The target is D,D-heptose 1,7-bisphosphate phosphatase.

Target sequence: MRDWPLKPNAHYRRAVFLDRDGTINVDSHFPHRVELLEFITKAIDGLRLLATLPLHIISVSNQAGVALGIFTLEQMSQFNTELRSRVERAGGRIDAFYFCPHLETKHLPPGVAPCACSKPSPGMLLEAARDFELDLSRSFLIGDKTSDITAGESVGCVTILVKTGKAGREEGALPVEPKHFAENLSEAALIVQSYLNRESST

Starting minibinder sequence: MTRDELRRRFVEQARQYLPDRDDAERVADALVAVVDELGVDLDEITFEDIPDEVRIAIGEVMIEVFAELGRSR

A model of the two together, with the target as the first chain:
């Protein structure tokens, strides 16, 4: 599922995928109220840097609060809209939001099949790749949870685990080997930039 | 809203995940108990007006009951 403007201004074959809660904004336990939206330190700096790079910037988030009845799809959409608006006013860019409104696999009762979109499944990354015609092997995934890293690894993204939010220590954390670690989104953005710089010098 | 209406809504929610009717009703009973324990005055509100803190508690209990069902299998 997705929530973005239908007409992006540029077409790139690469993306950086970002988790939302714990990477961009503070993970305040089912965040959904715009008046409580708070950016993580250095997240805006990171988004400003990413905005200068020739790649799409795509948010991918598990939003199980919808399945749990904690907030509605409308409330989640309003939160994403406000988040994008503040990022744009600060000189950053987010091209699209993809989300999974289903219960996470680790919380499913026995015998219930998981959805195709909840991370660690790569379903949202695959959907974005179809929509934007992306080369996932030339794309990046930045997140604070091992489920993010697992999703990115499974489709060949360069993966970066940030030490904000859950810092890879979430409930039910998976064994992962992120390609890089970063203290925050600003440091992660510098790593992405370094990949692009190396490619242009070769 | 009535307590029976609340319970029916919780049964409907649980049935999205649980084909066994007894399991879904067990989940719904636990969720109604959360609402009772938190002291929500059902006569004054609709389902949509349930406060955020109460909704989070309901969601967390639902996850716990799902886990208990897994352990009993």
């Amino acid at each position: 599922m997705r929530d973005w403007p239908l007409k992006p201004n540029a077409h790139y074959r690469r993306a950086v995928f970002l988790d939302r809660d714990g990477t961009i904004n503070v993970d305040s336990h089912f965040p959904h109220r715009v008046e409580l939206l708070e950016f993580i330190t250095k997240a805006i700096d990171g988004l400003r840097l990413l905005a200068t790079l020739p790649l799409h910037i795509i948010s991918v988030s598990n939003q199980a609060g919808v399945a749990l009845g904690i907030f509605t799809l409308e409330q989640m959409s309003q939160f994403n809209t406000e988040l994008r608006s503040r990022v744009e006013r600060a000189g950053g860019r987010i091209d699209a939001f993809y989300f999974c409104p289903h219960l996470e696999t680790k919380h499913l009762p026995p015998g219930v099949a998981p959805c195709a979109c909840s991370k660690p499944s790569p379903g949202m990354l695959l959907e974005a790749a179809r929509d934007f015609e992306l080369d996932l092997s030339r794309s990046f995934l930045i997140g604070d949870k091992t489920s993010d890293i697992t999703a990115g690894e499974s489709v060949g993204c360069v993966t970066i685990l940030v030490k904000t939010g859950k810092a890879g220590r979430e409930e039910g954390a998976l064994p992962v080997e992120p390609k890089h670690f970063a203290e925050n989104l600003s440091e992660a953005a510098l790593i992405v930039q370094s990949y692009l710089n190396r490619e242009s010098s070769t | 809203m009535t307590r029976d209406e609340l319970r029916r809504r919780f049964v409907e929610q649980a049935r999205q995940y649980l084909p066994d009717r007894d399991d879904a009703e067990r989940v719904a009973d636990a969720l109604v108990a959360v609402v009772d324990e938190l002291g929500v005055d059902l006569d004054e509100i609709t389902f949509e007006d349930i406060p955020d803190e109460v909704r989070i508690a309901i969601g967390e209990v639902m996850i716990e009951v799902f886990a208990e069902l897994g352990r009993s299998r």

All structures and outcomes here are computational predictions, and none of the effects on binding has been measured by experiment.

The first round makes the replacement Asp52Lys in the binder's third helix, and the calculation strongly disfavors it. Asp52 forms a hydrogen bond with His32 and a salt bridge with Arg33, both in a target loop. Lysine makes neither and only grazes His32. Putting a positive charge where a carboxylate paired with arginine is the likely cost, and the starting design remains the running best.

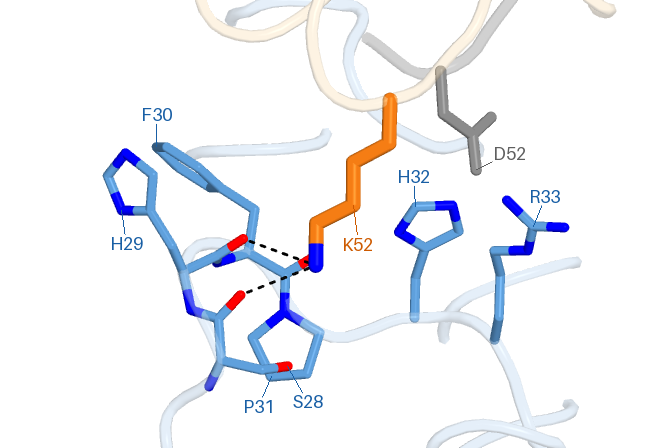
Asp52Lys beside the target loop from Ser28 to Arg33, with the old side chain in gray, the new one in orange and target residues in blue. Throughout, dashed lines are the polar contacts of just the one model drawn; only those that persist from model to model count as bonds in the text.

Next comes Gln13Ile in the first helix, and the predicted effect is negative. Gln13 lightly brushes the target's Ala67, Leu68 and Gly69, whereas isoleucine finds no lasting contact. The binder's Tyr17 also shifts, gaining a hydrogen bond to the backbone of target Ala67 but losing its packing against target Leu108. A branched hydrocarbon may be a poor match for the backbone groups here, and Gln13 stays.

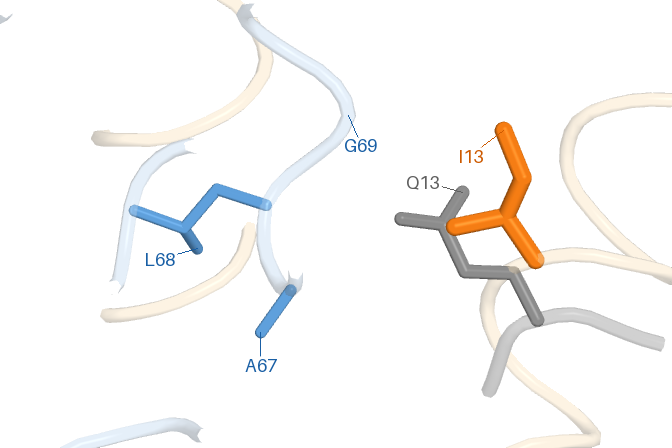
Gln13Ile near target residues Ala67, Leu68 and Gly69.

Arg55Lys, in the third helix, is favored by the calculation and becomes the running best. Arginine packs against the target's Ile70 and donates a hydrogen bond to the backbone of its Gly69. Lysine keeps the packing and gives up the bond, so the contacts at this position do not explain the gain. In the updated model, however, the binder's Gln13 hydrogen-bonds to the backbone of target Ala67 and Leu68, which could reflect a slightly different seating.

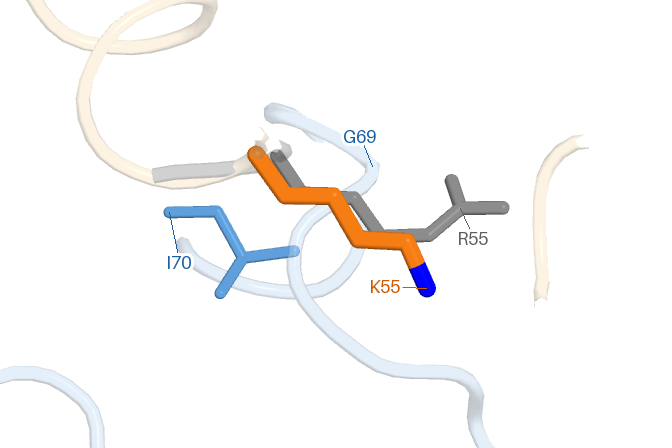
Arg55Lys alongside the target's Gly69 and Ile70.

For Gln13Arg + Tyr17Trp + Ile56Glu, the predicted effect is strongly negative, and the set is dropped. Arg13 keeps the backbone hydrogen bond to target Leu68 but not the one to Ala67. Tyr17 lies against the target's Leu103, Leu108 and Pro109, and the larger tryptophan trades Leu108 for Ala67 and Val112. Ile56 packs on the target's His29, Phe30 and Ile70, of which glutamate retains only His29. The binder's Leu69 picks up target Pro110. Placing a charge beside two hydrophobic side chains is a plausible cost, though the replacements cannot be judged separately.

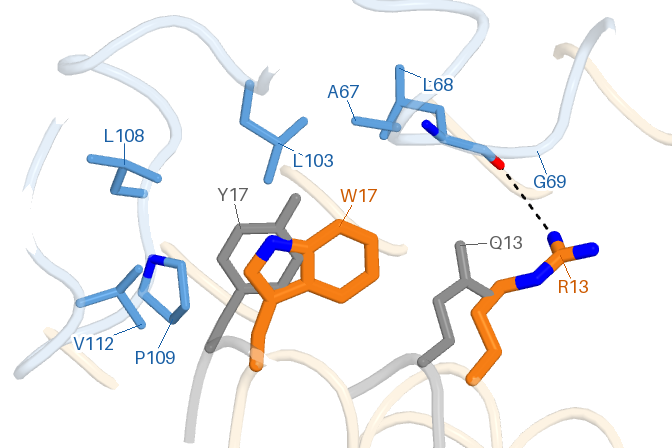
Tyr17Trp and Gln13Arg with the target's Ala67 to Gly69, Leu103, Leu108, Pro109 and Val112.

With Asp22Ala, in the second helix, the calculation is essentially indifferent. Neither side chain holds a contact with the target, which probably explains why removing the charge matters so little. The running best keeps Asp22.

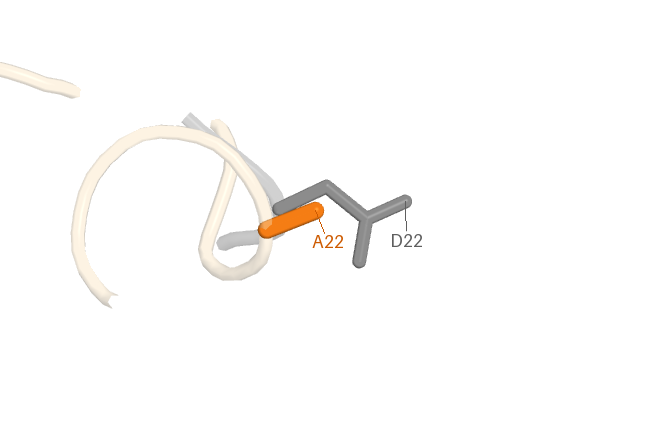
Asp22Ala, with no target residue near enough to be drawn.

Lys55Gln is heavily disfavored by the calculation, so lysine stays. Where lysine packs against the target's Ile70, glutamine only skims Ile70 and Gly69. Arginine and lysine both offer a long aliphatic stem and a positive tip, and glutamine is shorter and neutral. The loss could therefore come from reach, charge or both.

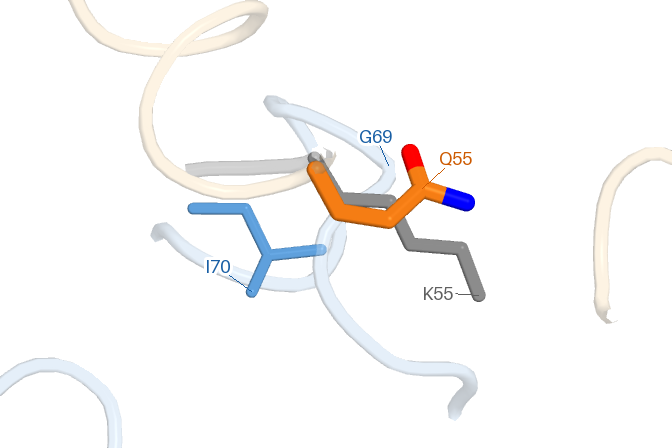
Lys55Gln next to Gly69 and Ile70 of the target.

The following round tries Asp52Glu, whose predicted effect is large and negative. Glutamate preserves the salt bridge with target Arg33, but merely rests against target His32 instead of hydrogen-bonding to it. Elsewhere, the binder's Gln13 loses its bond to the backbone of target Leu68. Charge alone seems insufficient, with one extra methylene apparently spoiling the geometry that lets aspartate engage both partners. Asp52 is retained.

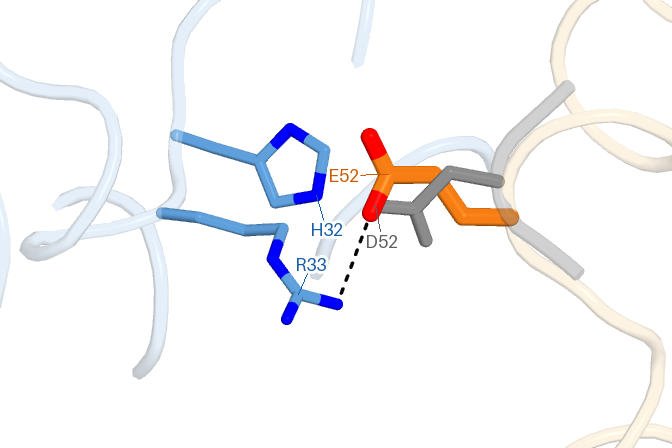
Asp52Glu facing the target's His32 and Arg33.

The calculation strongly disfavors Leu18Ile + Asp52Ala + Gly59Ile, and the running best is unchanged. Beforehand, Leu18, in the loop after the first helix, packs on target Pro109, Asp52 holds target His32 and Arg33, and Gly59 in the third helix just meets target Leu68. The variant cannot be placed reliably on the target, so there are no new contacts to interpret. Losing the carboxylate and adding bulk at a glycine are both reasonable suspects.

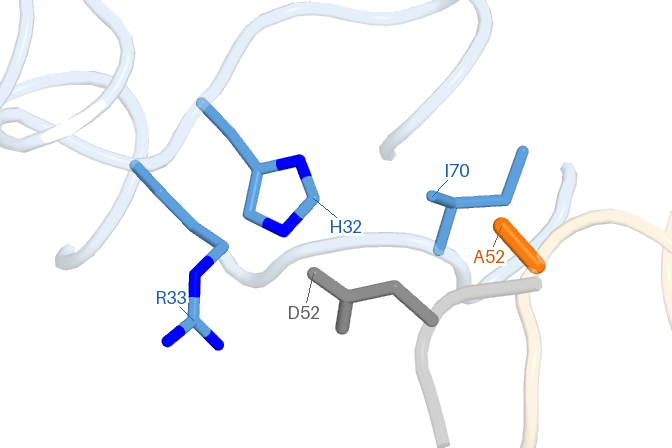
Asp52Ala with target residues His32, Arg33 and Ile70.

Leu18Lys + Asp52Glu + Ile63Lys has a sharply negative predicted effect and is discarded. Here too the model settles on no trustworthy binding arrangement. Lysines replace two hydrophobic contacts, Leu18 against target Pro109 and Ile63 against target Leu68 and His107. That chemistry looks unsuitable, but Asp52Glu is already costly alone, so the lysines' share is unknown.

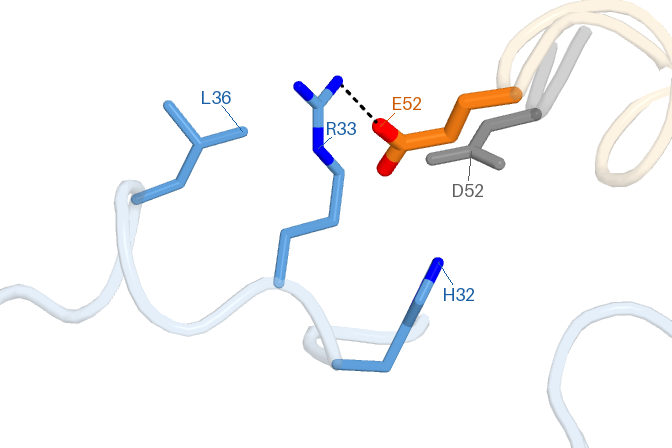
Asp52Glu shown with the target's His32, Arg33 and Leu36.

Tyr17Met + Glu48Leu + Glu60Tyr is disfavored by a wide margin in the calculation and is not kept. Methionine makes only glancing contact with the target's Ala67, Leu103, Pro109 and Val112, where the tyrosine ring packed firmly on Leu103, Leu108 and Pro109. Leu48, in a binder loop, loses glutamate's faint touch on target Thr72. Tyr60, in the third helix, exchanges a hydrogen bond with target His29 for packing on target Phe30. The binder's Leu69 gains target Pro110, but its Gln13 loses the bond to Ala67 and its Met62 comes away from Leu68. The damage may well be spread over several sites.

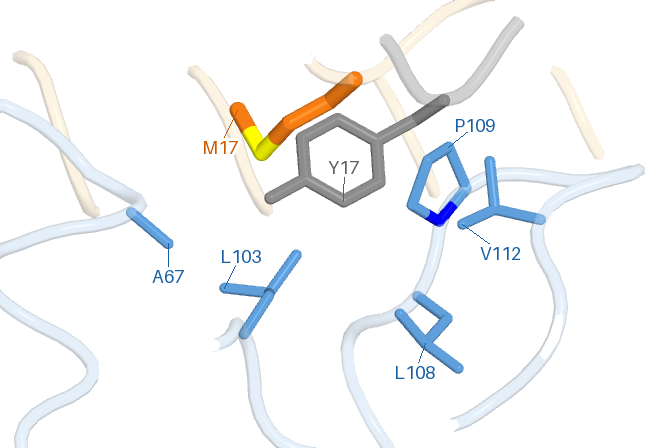
Tyr17Met among the target's Ala67, Leu103, Leu108, Pro109 and Val112.

The predicted effect of Leu18Asn + Gly59Glu + Phe66Ala is strongly negative, and none is carried forward. The binder adopts a different pose, with Asn18 against target Leu103 instead of Pro109. Phe66, in the third helix, covered the target's Leu103 and Pro109, while alanine sits by Leu108 and Pro109. Glu59 packs on the target's Phe30 and His107, hydrogen-bonds to that histidine and forms a salt bridge with target Lys106. Attractive as these new interactions look, they apparently fail to make up for the smaller hydrophobic surface and the altered pose.

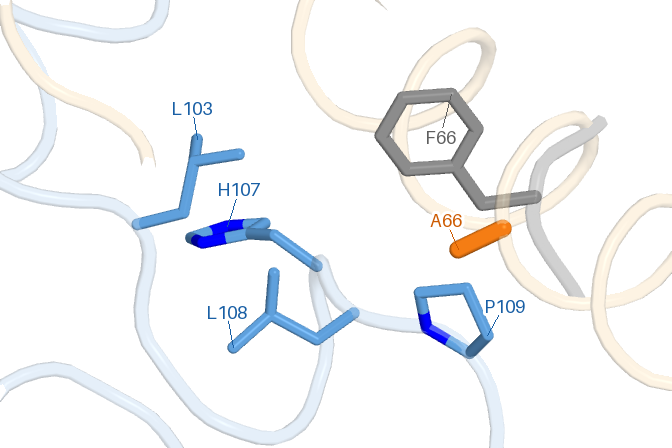
Phe66Ala near the target's Leu103, His107, Leu108 and Pro109.

The calculation favors Gln13Arg + Glu44Arg + Val61Gln, and all three enter the running best. Arg13 hydrogen-bonds to the backbone of target Leu68, whereas glutamine also reached Ala67. Position 44, in a loop, and position 61, in the third helix, have no persistent target contact before or after. The contacts thus offer no clear explanation. The binder's more positive overall charge or its internal interactions might contribute, but no single replacement can take the credit.

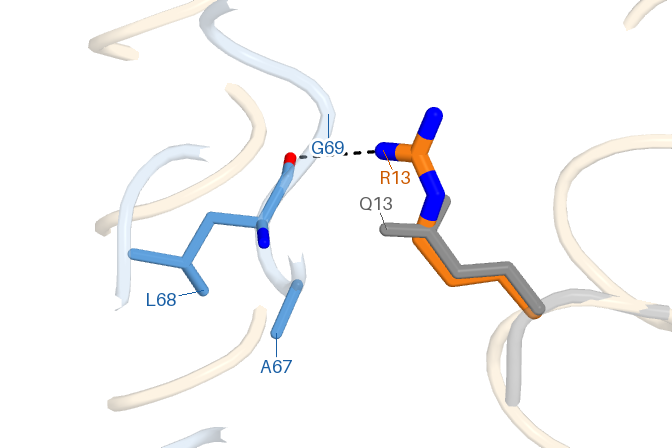
Gln13Arg beside Ala67, Leu68 and Gly69 of the target.

Arg15Met, in the first helix, has a neutral predicted effect. Neither residue engages the target steadily, so the position appears tolerant of this change in chemistry. Arg15 stays in the running best.

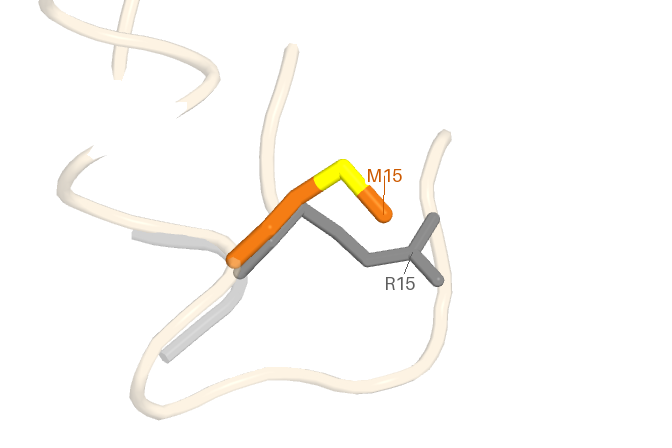
Arg15Met, with no target residue within drawing range.

Tyr17Ser + Ile56Trp + Arg73Trp is strongly disfavored by the calculation and is set aside. The small serine scarcely reaches the target's Leu103, Leu108 and Val112, giving up the ring's packing. Trp56 keeps target Ile70 but contacts His29 in place of Phe30, and the binder's Asp52 loses its hydrogen bond to target His32. At the C-terminus, Trp73 extends arginine's contact with target Pro110 to Pro109 and Gly111. The binder's Arg13 and Leu69 also gain packing, on target Leu68 and Pro109 respectively. These additions seem a poor exchange for the disruption around positions 17 and 52.

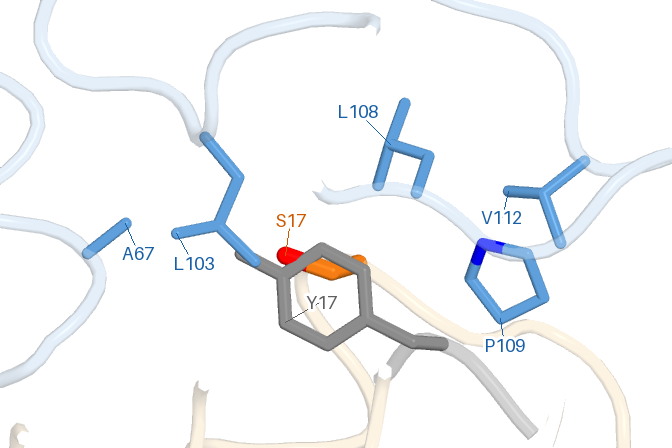
Tyr17Ser with target residues Ala67, Leu103, Leu108, Pro109 and Val112.

For Gln16Lys + Leu31Gln + Glu60Asp, the predicted effect is negative, and the running best stands. Positions 16 and 31, in the first and second helices, make no sustained target contact in either form. Asp60 preserves the hydrogen bond to target His29, and the binder's Arg13 adds packing on target Leu68, so the contacts leave the decline unexplained. A polar residue at 31 or a shorter acid at 60 might unsettle the binder's own helices.

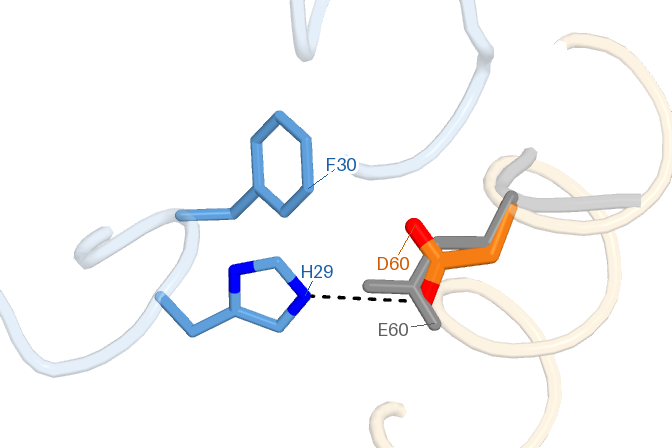
Glu60Asp next to the target's His29 and Phe30.

The best design overall carries Gln13Arg + Glu44Arg + Arg55Lys + Val61Gln. The calculation favors it strongly over the start and models its interface with confidence.

Final sequence: MTRDELRRRFVERARQYLPDRDDAERVADALVAVVDELGVDLDRITFEDIPDEVKIAIGEQMIEVFAELGRSR

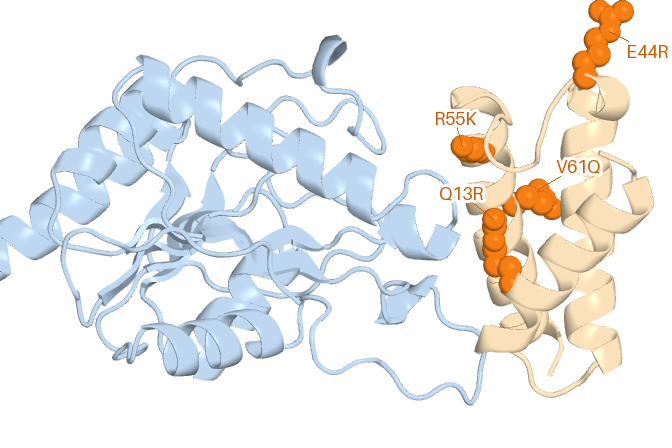
The whole final complex, with the target in pale blue, the binder in pale orange and side chains that differ from the start as orange spheres.

Against this target, the predictions favor precise polar contacts beside a broad hydrophobic surface. The clearest preferences are for aspartate at binder position 52, sized to engage both His32 and Arg33 of the target, and lysine at 55, lying against target Ile70. Lysine or even glutamate at 52, and glutamine at 55, carry large predicted penalties. Position 13 appears to suit a long hydrogen-bond donor directed at the backbone of target Leu68 better than it suits isoleucine.

The remaining preferences are less certain because they come from combined replacements. The models favor keeping the binder's aromatic Tyr17 and Phe66, together with Leu18, on the target loop around Leu103 and Pro109. They likewise favor the hydrophobic Ile56 against target Phe30 and Ile70, Ile63 against target Leu68 and His107, and Glu60 bonded to target His29, with Arg73 resting on target Pro110 at the edge. They argue against shrinking the aromatic side chains, putting charges in place of the hydrophobic ones, enlarging Gly59, or adding new contacts at the expense of this arrangement.